Q: The target is an HPt (histidine-containing phosphotransfer) domain-containing protein from Rhizorhapis.

Target sequence: MIKLDWERALENVDGSEDLLLELAKVFIESSPDMMQQAREAINSGDAGALHRAAHNIKGSARIFAVGDAVDEAMRLEVMGAEGDLRDAEECFAALDKTVAQLTAVLKELIGQAGAGEKKKL

Starting nanobody, numbered sequentially along its chain: QVQLVESGGGVVQAGGSLRLSCAASGSLLGINLSAWYRQAPGNVRRLVAAINESGSYINYEDSVRGRFTISRDNAENTVSLQMNSLKPEDTAIYYCNVFTLDVDDDKITVSWGQGTQVTVSS

Computed backbone of the complex, before any changes:
């Protein structure tokens, strides 16, 4: 199970919870397309496309300070940059699981905020 | 850091329209989220609308959905908020906000405009 340090993620947005929640919604809506782009790059052996897709996934995950997601996306990014995709399927499977866990945690946090907690900052 | 200049606020009758504009002086490349927030007297600043770098993500606060439209013009580095069917409860200071993440150096920048007053009279 991933660890999401919400307070550390809040530091990335100068303590603005509304902004961080909105970025969470962006991640939830865009991550399936980002993961599909990485999948397609692996299936076609397109190292450049894998590099670009992994780069975007890495950045998106870094917003939430999730080290496992960032590390796994970075490994795929390096594979794409070096053109060595031999381990890409296994790395993708790990990242896919981590992104799903992150998505579930973000949905839970968004639901808690919508249930009437006051917003600050 | 991105510098933001807001315009378009003013006084309008209920049912009227205004268009807010936010011009960015820096690059909006990379992962970004542009948004309008508002702060009514005695209340906290709250999200009104948000749009990402491609326009593929757009979100509105429930009370403005269907009345307000956020848009961006990448050629002009601007984010706009078209406000139709204005109501007295829309009276607030409206702030432009831009979040930017440069993935290459992990640099995150959050910028705020100075705010522009919108007053809706009965």
């Amino acid at each position: 199970m991933i660890k999401l340090d919400w307070e550390r993620a809040l530091e990335n947005v100068d303590g603005s919870e509304d902004l961080l929640l909105e970025l969470a919604k962006v991640f939830i809506e865009s991550s399936p397309d980002m993961m599909q782009q990485a999948r397609e790059a692996i299936n076609s052996g397109d190292a450049g496309a894998l590099h670009r897709a992994a780069h975007n996934i890495k950045g998106s995950a870094r917003i939430f300070a999730v080290g496992d997601a960032v590390d796994e996306a970075m490994r795929l990014e390096v594979m794409g940059a070096e053109g060595d995709l031999r381990d890409a399927e296994e790395c993708f499977a790990a990242l896919d699981k981590t992104v799903a866990q992150l998505t579930a945690v973000l949905k839970e946090l968004i639901g808690q905020a919508g249930a009437g907690e006051k917003k600050k900052l | 850091q991105v510098q933001l200049v807001e315009s378009g606020g003013g006084v309008v009758q209920a049912g009227g329209s205004l268009r807010l504009s936010c011009a960015a002086s820096g690059s909006l490349l990379g992962i970004n989220l542009s948004a309008w927030y508002r702060q009514a007297p005695g209340n906290v600043r709250r999200l009104v609308a948000a749009i990402n770098e491609s326009g593929s993500y757009i979100n509105y606060e429930d009370s403005v959905r269907g009345r307000f439209t956020i848009s961006r013009d990448n050629a002009e580095n601007t984010v706009s908020l078209q406000m139709n069917s204005l109501k007295p409860e829309d009276t607030a200071i409206y702030y432009c906000n831009v979040f930017t993440l440069d993935v290459d150096d992990d640099k995150i920048t959050v910028s705020w405009g100075q705010g522009t007053q919108v007053t809706v009279s009965s």

A: All structures and binding effects here are computed predictions, untested by experiment.

Q: What does L33D/L101V/D106N do to the nanobody?

A: It is predicted to be severely damaging, so the starting design remains the parent. No reliable pose emerges. The binder's Leu33 originally rests against target Glu22, Leu23 and Val26, where aspartate probably fits poorly, and D106N removes the charge that pairs with target Arg62.

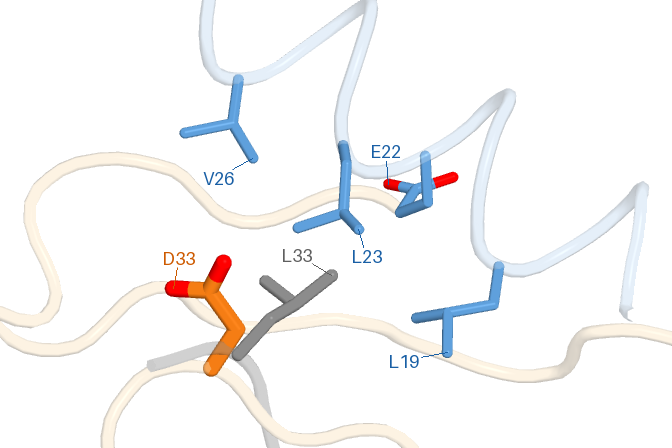
L33D overlaid on the parent's pose near target Glu22, Leu23 and Val26, with the old side chain gray, the new one orange and target residues blue. Each close-up shows one of several predicted models, with close polar atoms joined by dashes; the text goes by what most predictions agree on, which may be fewer bonds.

Q: And I31E/L101R/V103S?

A: This mutant is expected to reduce affinity and is dropped. The binder's Ile31 lies against target Gly59, whereas Glu31 only grazes Ser60. Binder Arg101 keeps leucine's contact with target Gly59 but loses Ile63. Charged side chains may suit this nonpolar patch poorly.

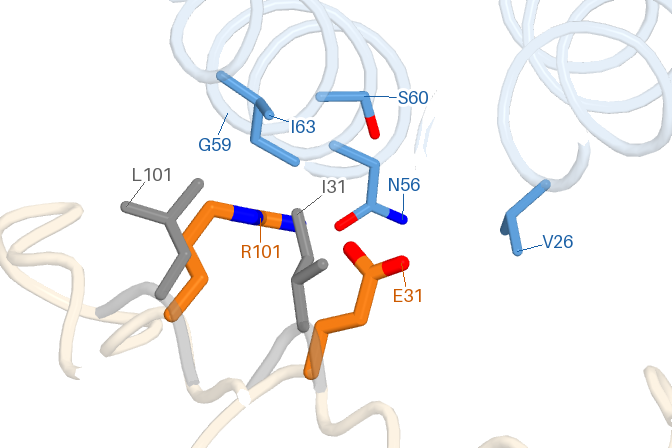
L101R and I31E with target Gly59, Ser60 and Ile63.

Q: What about L29G/Y57H/V103D?

A: It is predicted to improve binding and becomes the parent. The binder's His57 keeps tyrosine's hydrogen bond to target Glu22 and adds one to Glu29. Binder Asp103 trades valine's packing for a backbone hydrogen bond with target His55, and framework Leu47 gains one with target Asp18. Binder position 29 makes no lasting contact either way. The new bonds may help, but no mutation is isolated.

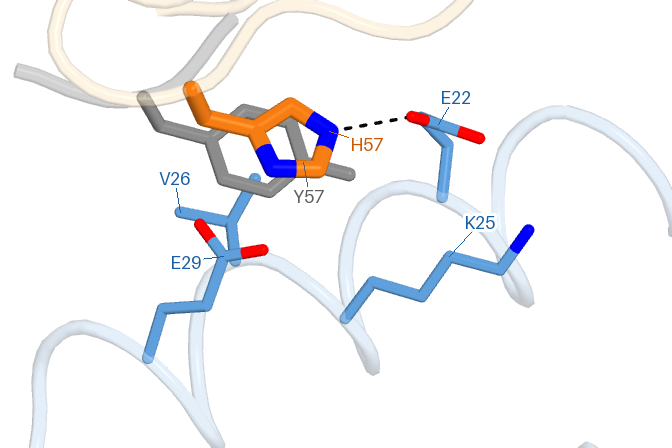
Y57H with target Glu22, Lys25, Val26 and Glu29.

Q: How does H57N/N59S/L101V fare?

A: A large reduction in affinity is expected, so the parent stays. The binder's Asn57 touches only target Val26, giving up histidine's bonds to both glutamates. Binder Ser59 still bonds to target Glu22 but no longer packs against it, while Val101 shifts from target Gly59 to Ile63. The shorter CDR2 side chains seem to cover this helix poorly.

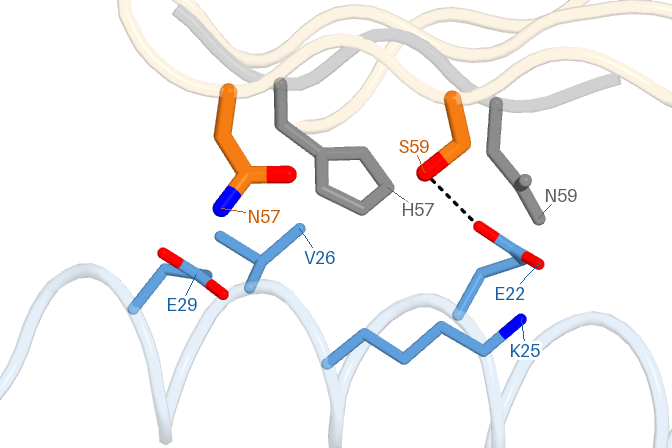
H57N and N59S with target Glu22, Val26 and Glu29.

Q: And H57Q/L101I/V110K?

A: This is predicted to impair binding greatly and is discarded. Its pose is uncertain, but V110K puts a charge where the binder's valine meets target Val13 and Leu19, and H57Q removes a well-packed ring. Either could be costly.

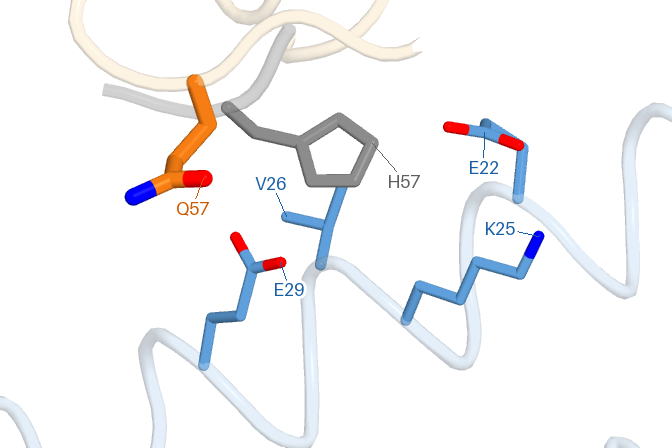
H57Q overlaid on the parent's pose near target Glu22 and Glu29.

Q: What happens with H57Y/L101V/D103A?

A: It is predicted to be damaging and is not kept. The binder's Tyr57 retains the packing but lacks histidine's bond to target Glu29. Binder Val101 again moves from target Gly59 to Ile63, and Ala103 preserves the backbone bond with target His55. These modest shifts leave the cause unclear.

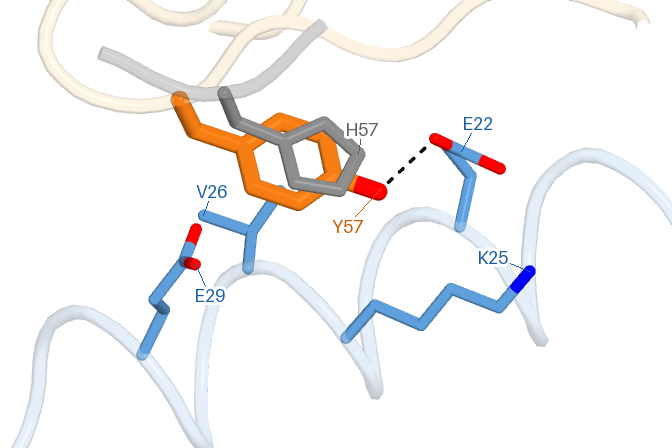
H57Y with target Glu22, Lys25, Val26 and Glu29.

Q: And N59H/L101E/D106R?

A: Affinity is expected to fall sharply, leaving the parent in place. There is no dependable pose, but the parent's Asp106 forms salt bridges with target Lys58 and Arg62, which would probably repel arginine. L101E also brings an acid to a nonpolar contact at target Gly59, and N59H may disturb the bond to target Glu22.

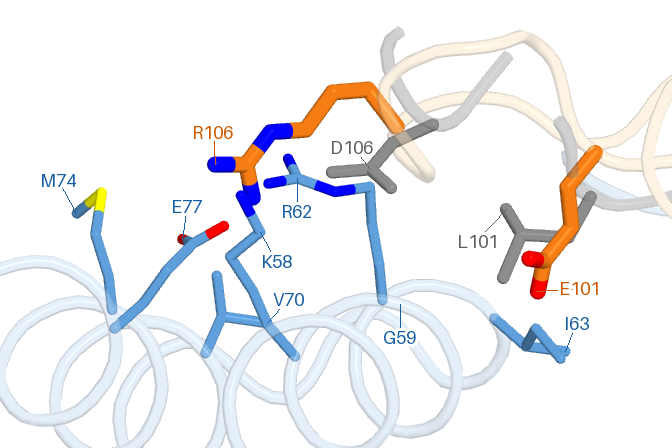
D106R and L101E overlaid on the parent's pose near target Lys58, Gly59 and Arg62.

Q: What does I31L/F99M/L101Y do?

A: It is predicted to be highly damaging and is set aside. The binder's Phe99 reaches target Val13, Leu19, Leu23 and Ile63, while Met99 reaches only the last two. Binder Leu31 loses touch with the target, and the backbone bonds with target Asp18 and His55 disappear. A new hydrogen bond from Tyr101 to target Arg62 apparently cannot compensate.

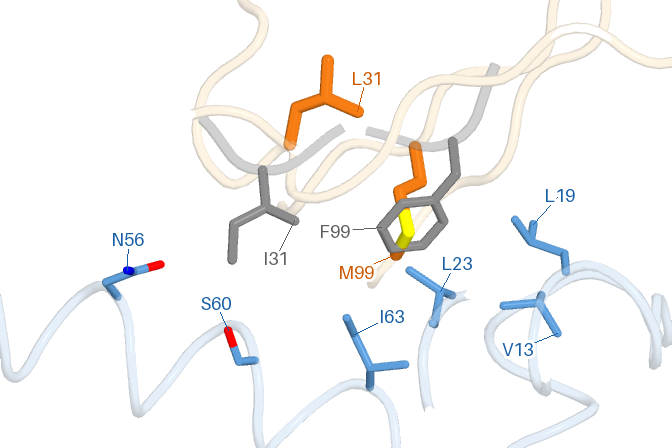
F99M and I31L with target Val13, Leu19, Leu23, Ser60 and Ile63.

Q: How about G30S/G55R/T100N?

A: This mutant is expected to enhance affinity and becomes the parent. The binder's Ser30 brushes target Asn56, and its neighbor Ile31 moves from target Ser60 to Asn56. Binder Arg55 and Asn100, like their predecessors, make no persistent contact, so the interface does little to explain the gain.

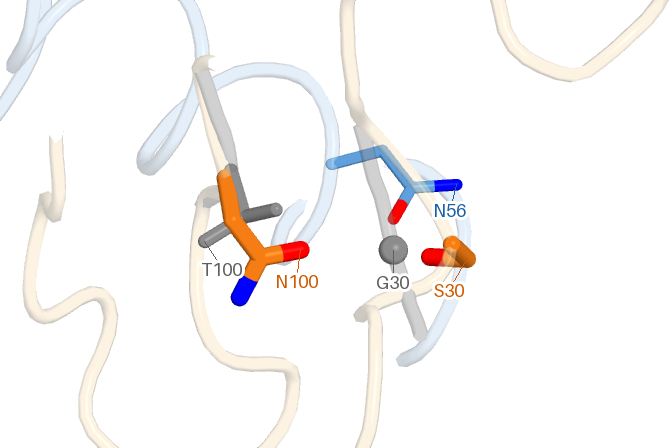
G30S and T100N with target Asn56.

Q: And I31F/H57Y/D105T?

A: Binding is predicted to be impaired, so the parent stands. The binder's bulkier Phe31 leaves target Asn56 for Val26 and Ile63. Binder Tyr57 gives up the bond to target Glu29, and Ala50 loses contact with target Glu22, while binder position 105 stays off the interface. The cost could be shared.

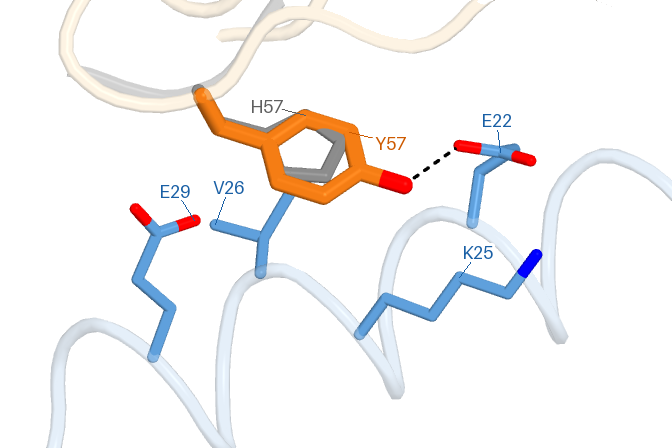
H57Y beside target Glu22, Lys25, Val26 and Glu29.

Q: What about H57Y/F99L/L101V?

A: It is predicted to be advantageous and is carried forward. The binder's Leu99 matches the parent phenylalanine's contacts with target Leu19, Leu23 and Ile63, and Val101 joins it at Ile63. Binder Ile31 and Leu33 pick up target Gly59 and Val26, respectively. Hydrogen bonds to target Asp18, Leu19 and Glu29 go, so better nonpolar packing may outweigh them. H57Y and L101V also appear in rejected mutants, suggesting that the accompanying residues matter.

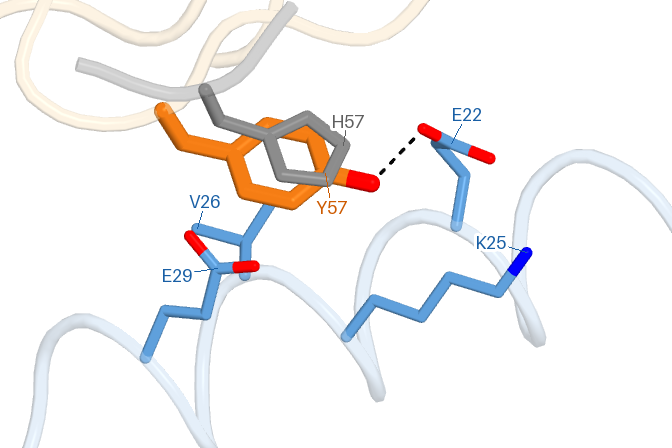
H57Y among target Glu22, Lys25, Val26 and Glu29.

Q: And I31T/L99K/I108Q?

A: This is expected to reduce affinity drastically and is dropped. No trustworthy pose results. All three swap nonpolar side chains for more polar ones, and the binder's Lys99 would probably bury a charge among target Leu19, Leu23 and Ile63.

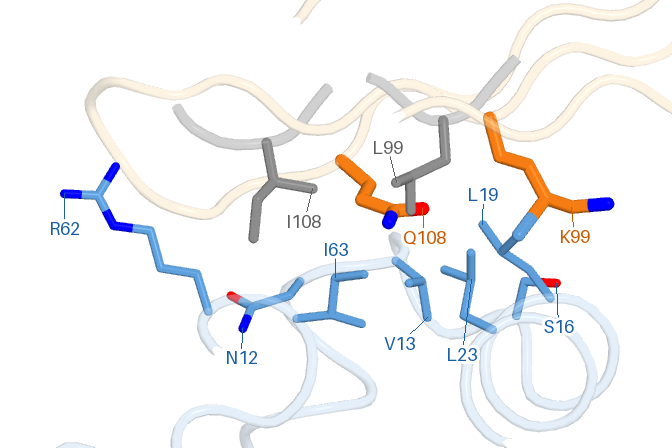
I108Q and L99K overlaid on the parent's pose near target Asn12, Leu19, Leu23 and Ile63.

Q: How does N59D/D103Q/V110T compare?

A: It is predicted to impair binding severely, so the parent stays. The binder's Asn59 hydrogen-bonds to target Glu22, whereas Asp59 sets a like charge beside it. Binder Gln103 scarcely reaches target His55, which aspartate bonds to. Binder Thr110 gains a bond to target Asp14 but forfeits packing against Val13 and Leu19. Each may contribute.

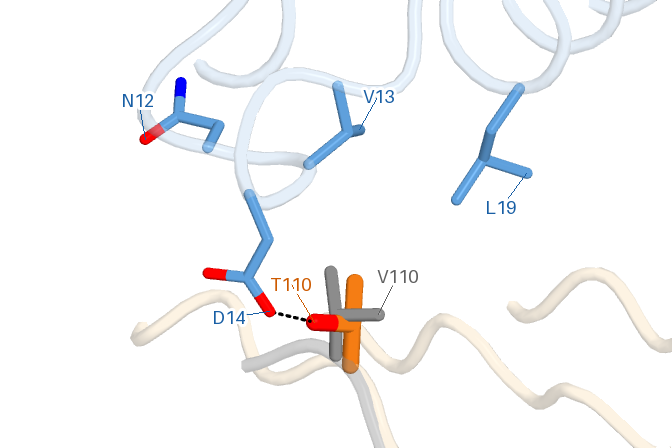
V110T with target Val13, Asp14 and Leu19.

Q: And S30P/N97T/V110P?

A: A steep drop in affinity is expected, and the mutant is discarded. The binder's Pro30 loses the hydrogen bond that serine makes to target Asn56 in this parent, and Thr97 loses a faint contact with target Leu19. Binder Pro110 keeps valine's contacts. Target Lys58 switches its salt bridge from binder Asp106 to Asp103, which now lies near the like-charged target Glu77. The prolines may distort the loops.

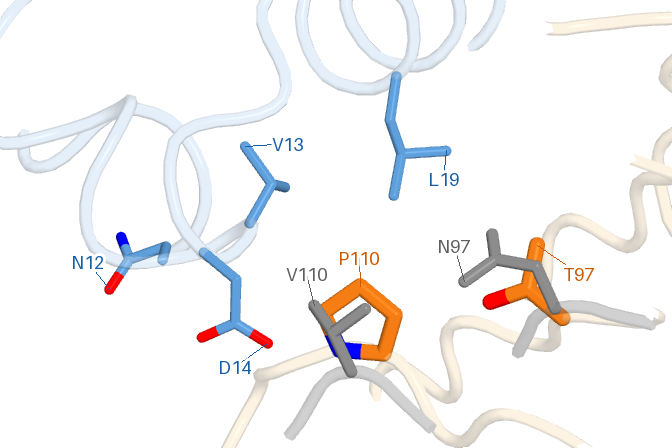
V110P and N97T with target Val13 and Leu19.

Q: What does L99I/D103E/I108N do?

A: It is predicted to be very damaging and is not kept. Without a reliable pose, the reasons are tentative. The binder's Ile108 packs against target Asn12, Arg62 and Ile63, which asparagine may do poorly. The other mutations preserve chemistry but alter shape or reach.

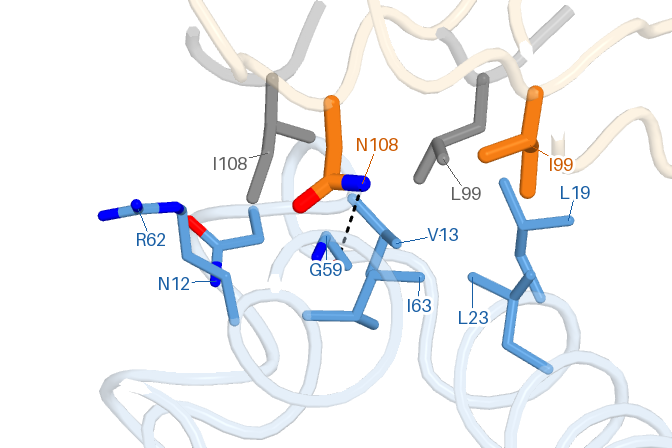
L99I and I108N overlaid on the parent's pose near target Asn12, Leu23, Arg62 and Ile63.

Q: And Y57F/N97S/D103G?

A: Binding is predicted to be greatly impaired, so the parent remains. The binder's Phe57 lacks tyrosine's hydroxyl and loses target Glu22, while Gly103 gives up the bond to target His55 and Ser97 the light touch on target Leu19. Binder Leu33 and Leu99 also lose packing, suggesting a wider loosening.

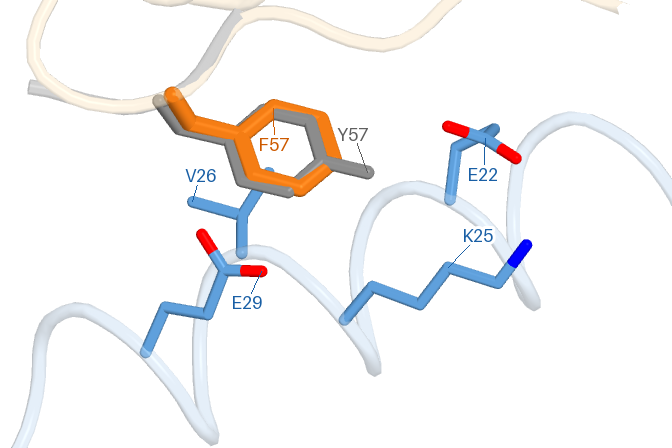
Y57F with target Glu22, Lys25, Val26 and Glu29.

Q: Which design is best overall?

A: The one carrying L29G/G30S/G55R/F99L/T100N/L101V/V103D, which is predicted to bind far better than the start and has a confidently modeled interface.

Final sequence: QVQLVESGGGVVQAGGSLRLSCAASGSLGSINLSAWYRQAPGNVRRLVAAINESRSYINYEDSVRGRFTISRDNAENTVSLQMNSLKPEDTAIYYCNVLNVDDDDDKITVSWGQGTQVTVSS

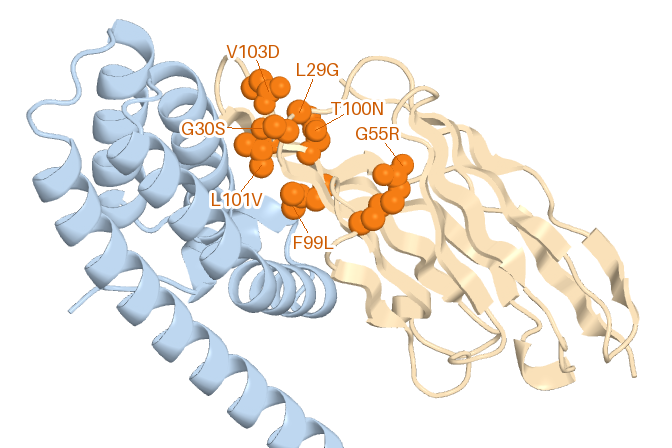
The final complex, with the target pale blue, the binder pale orange and side chains that differ from the start as orange spheres.

Q: What does this target want from a binder?

A: The predictions favor nonpolar side chains at binder positions 33, 99, 101, 108 and 110, covering target Val13, Leu19, Leu23, Val26 and Ile63, with binder Ile31 against target Asn56 and Gly59. They favor a hydrogen-bonding ring, tyrosine or histidine, at binder position 57 and a neutral donor at 59, both facing target Glu22. Around these, binder Ser30 bonds to target Asn56, Asp103 to target His55, and Asp106 pairs with target Lys58 and Arg62.

They disfavor charged or polar groups in the nonpolar patch, an acid at binder position 59, a base at 106, and possibly prolines at 30 and 110. Because the mutations come in groups, each single-position preference remains an inference.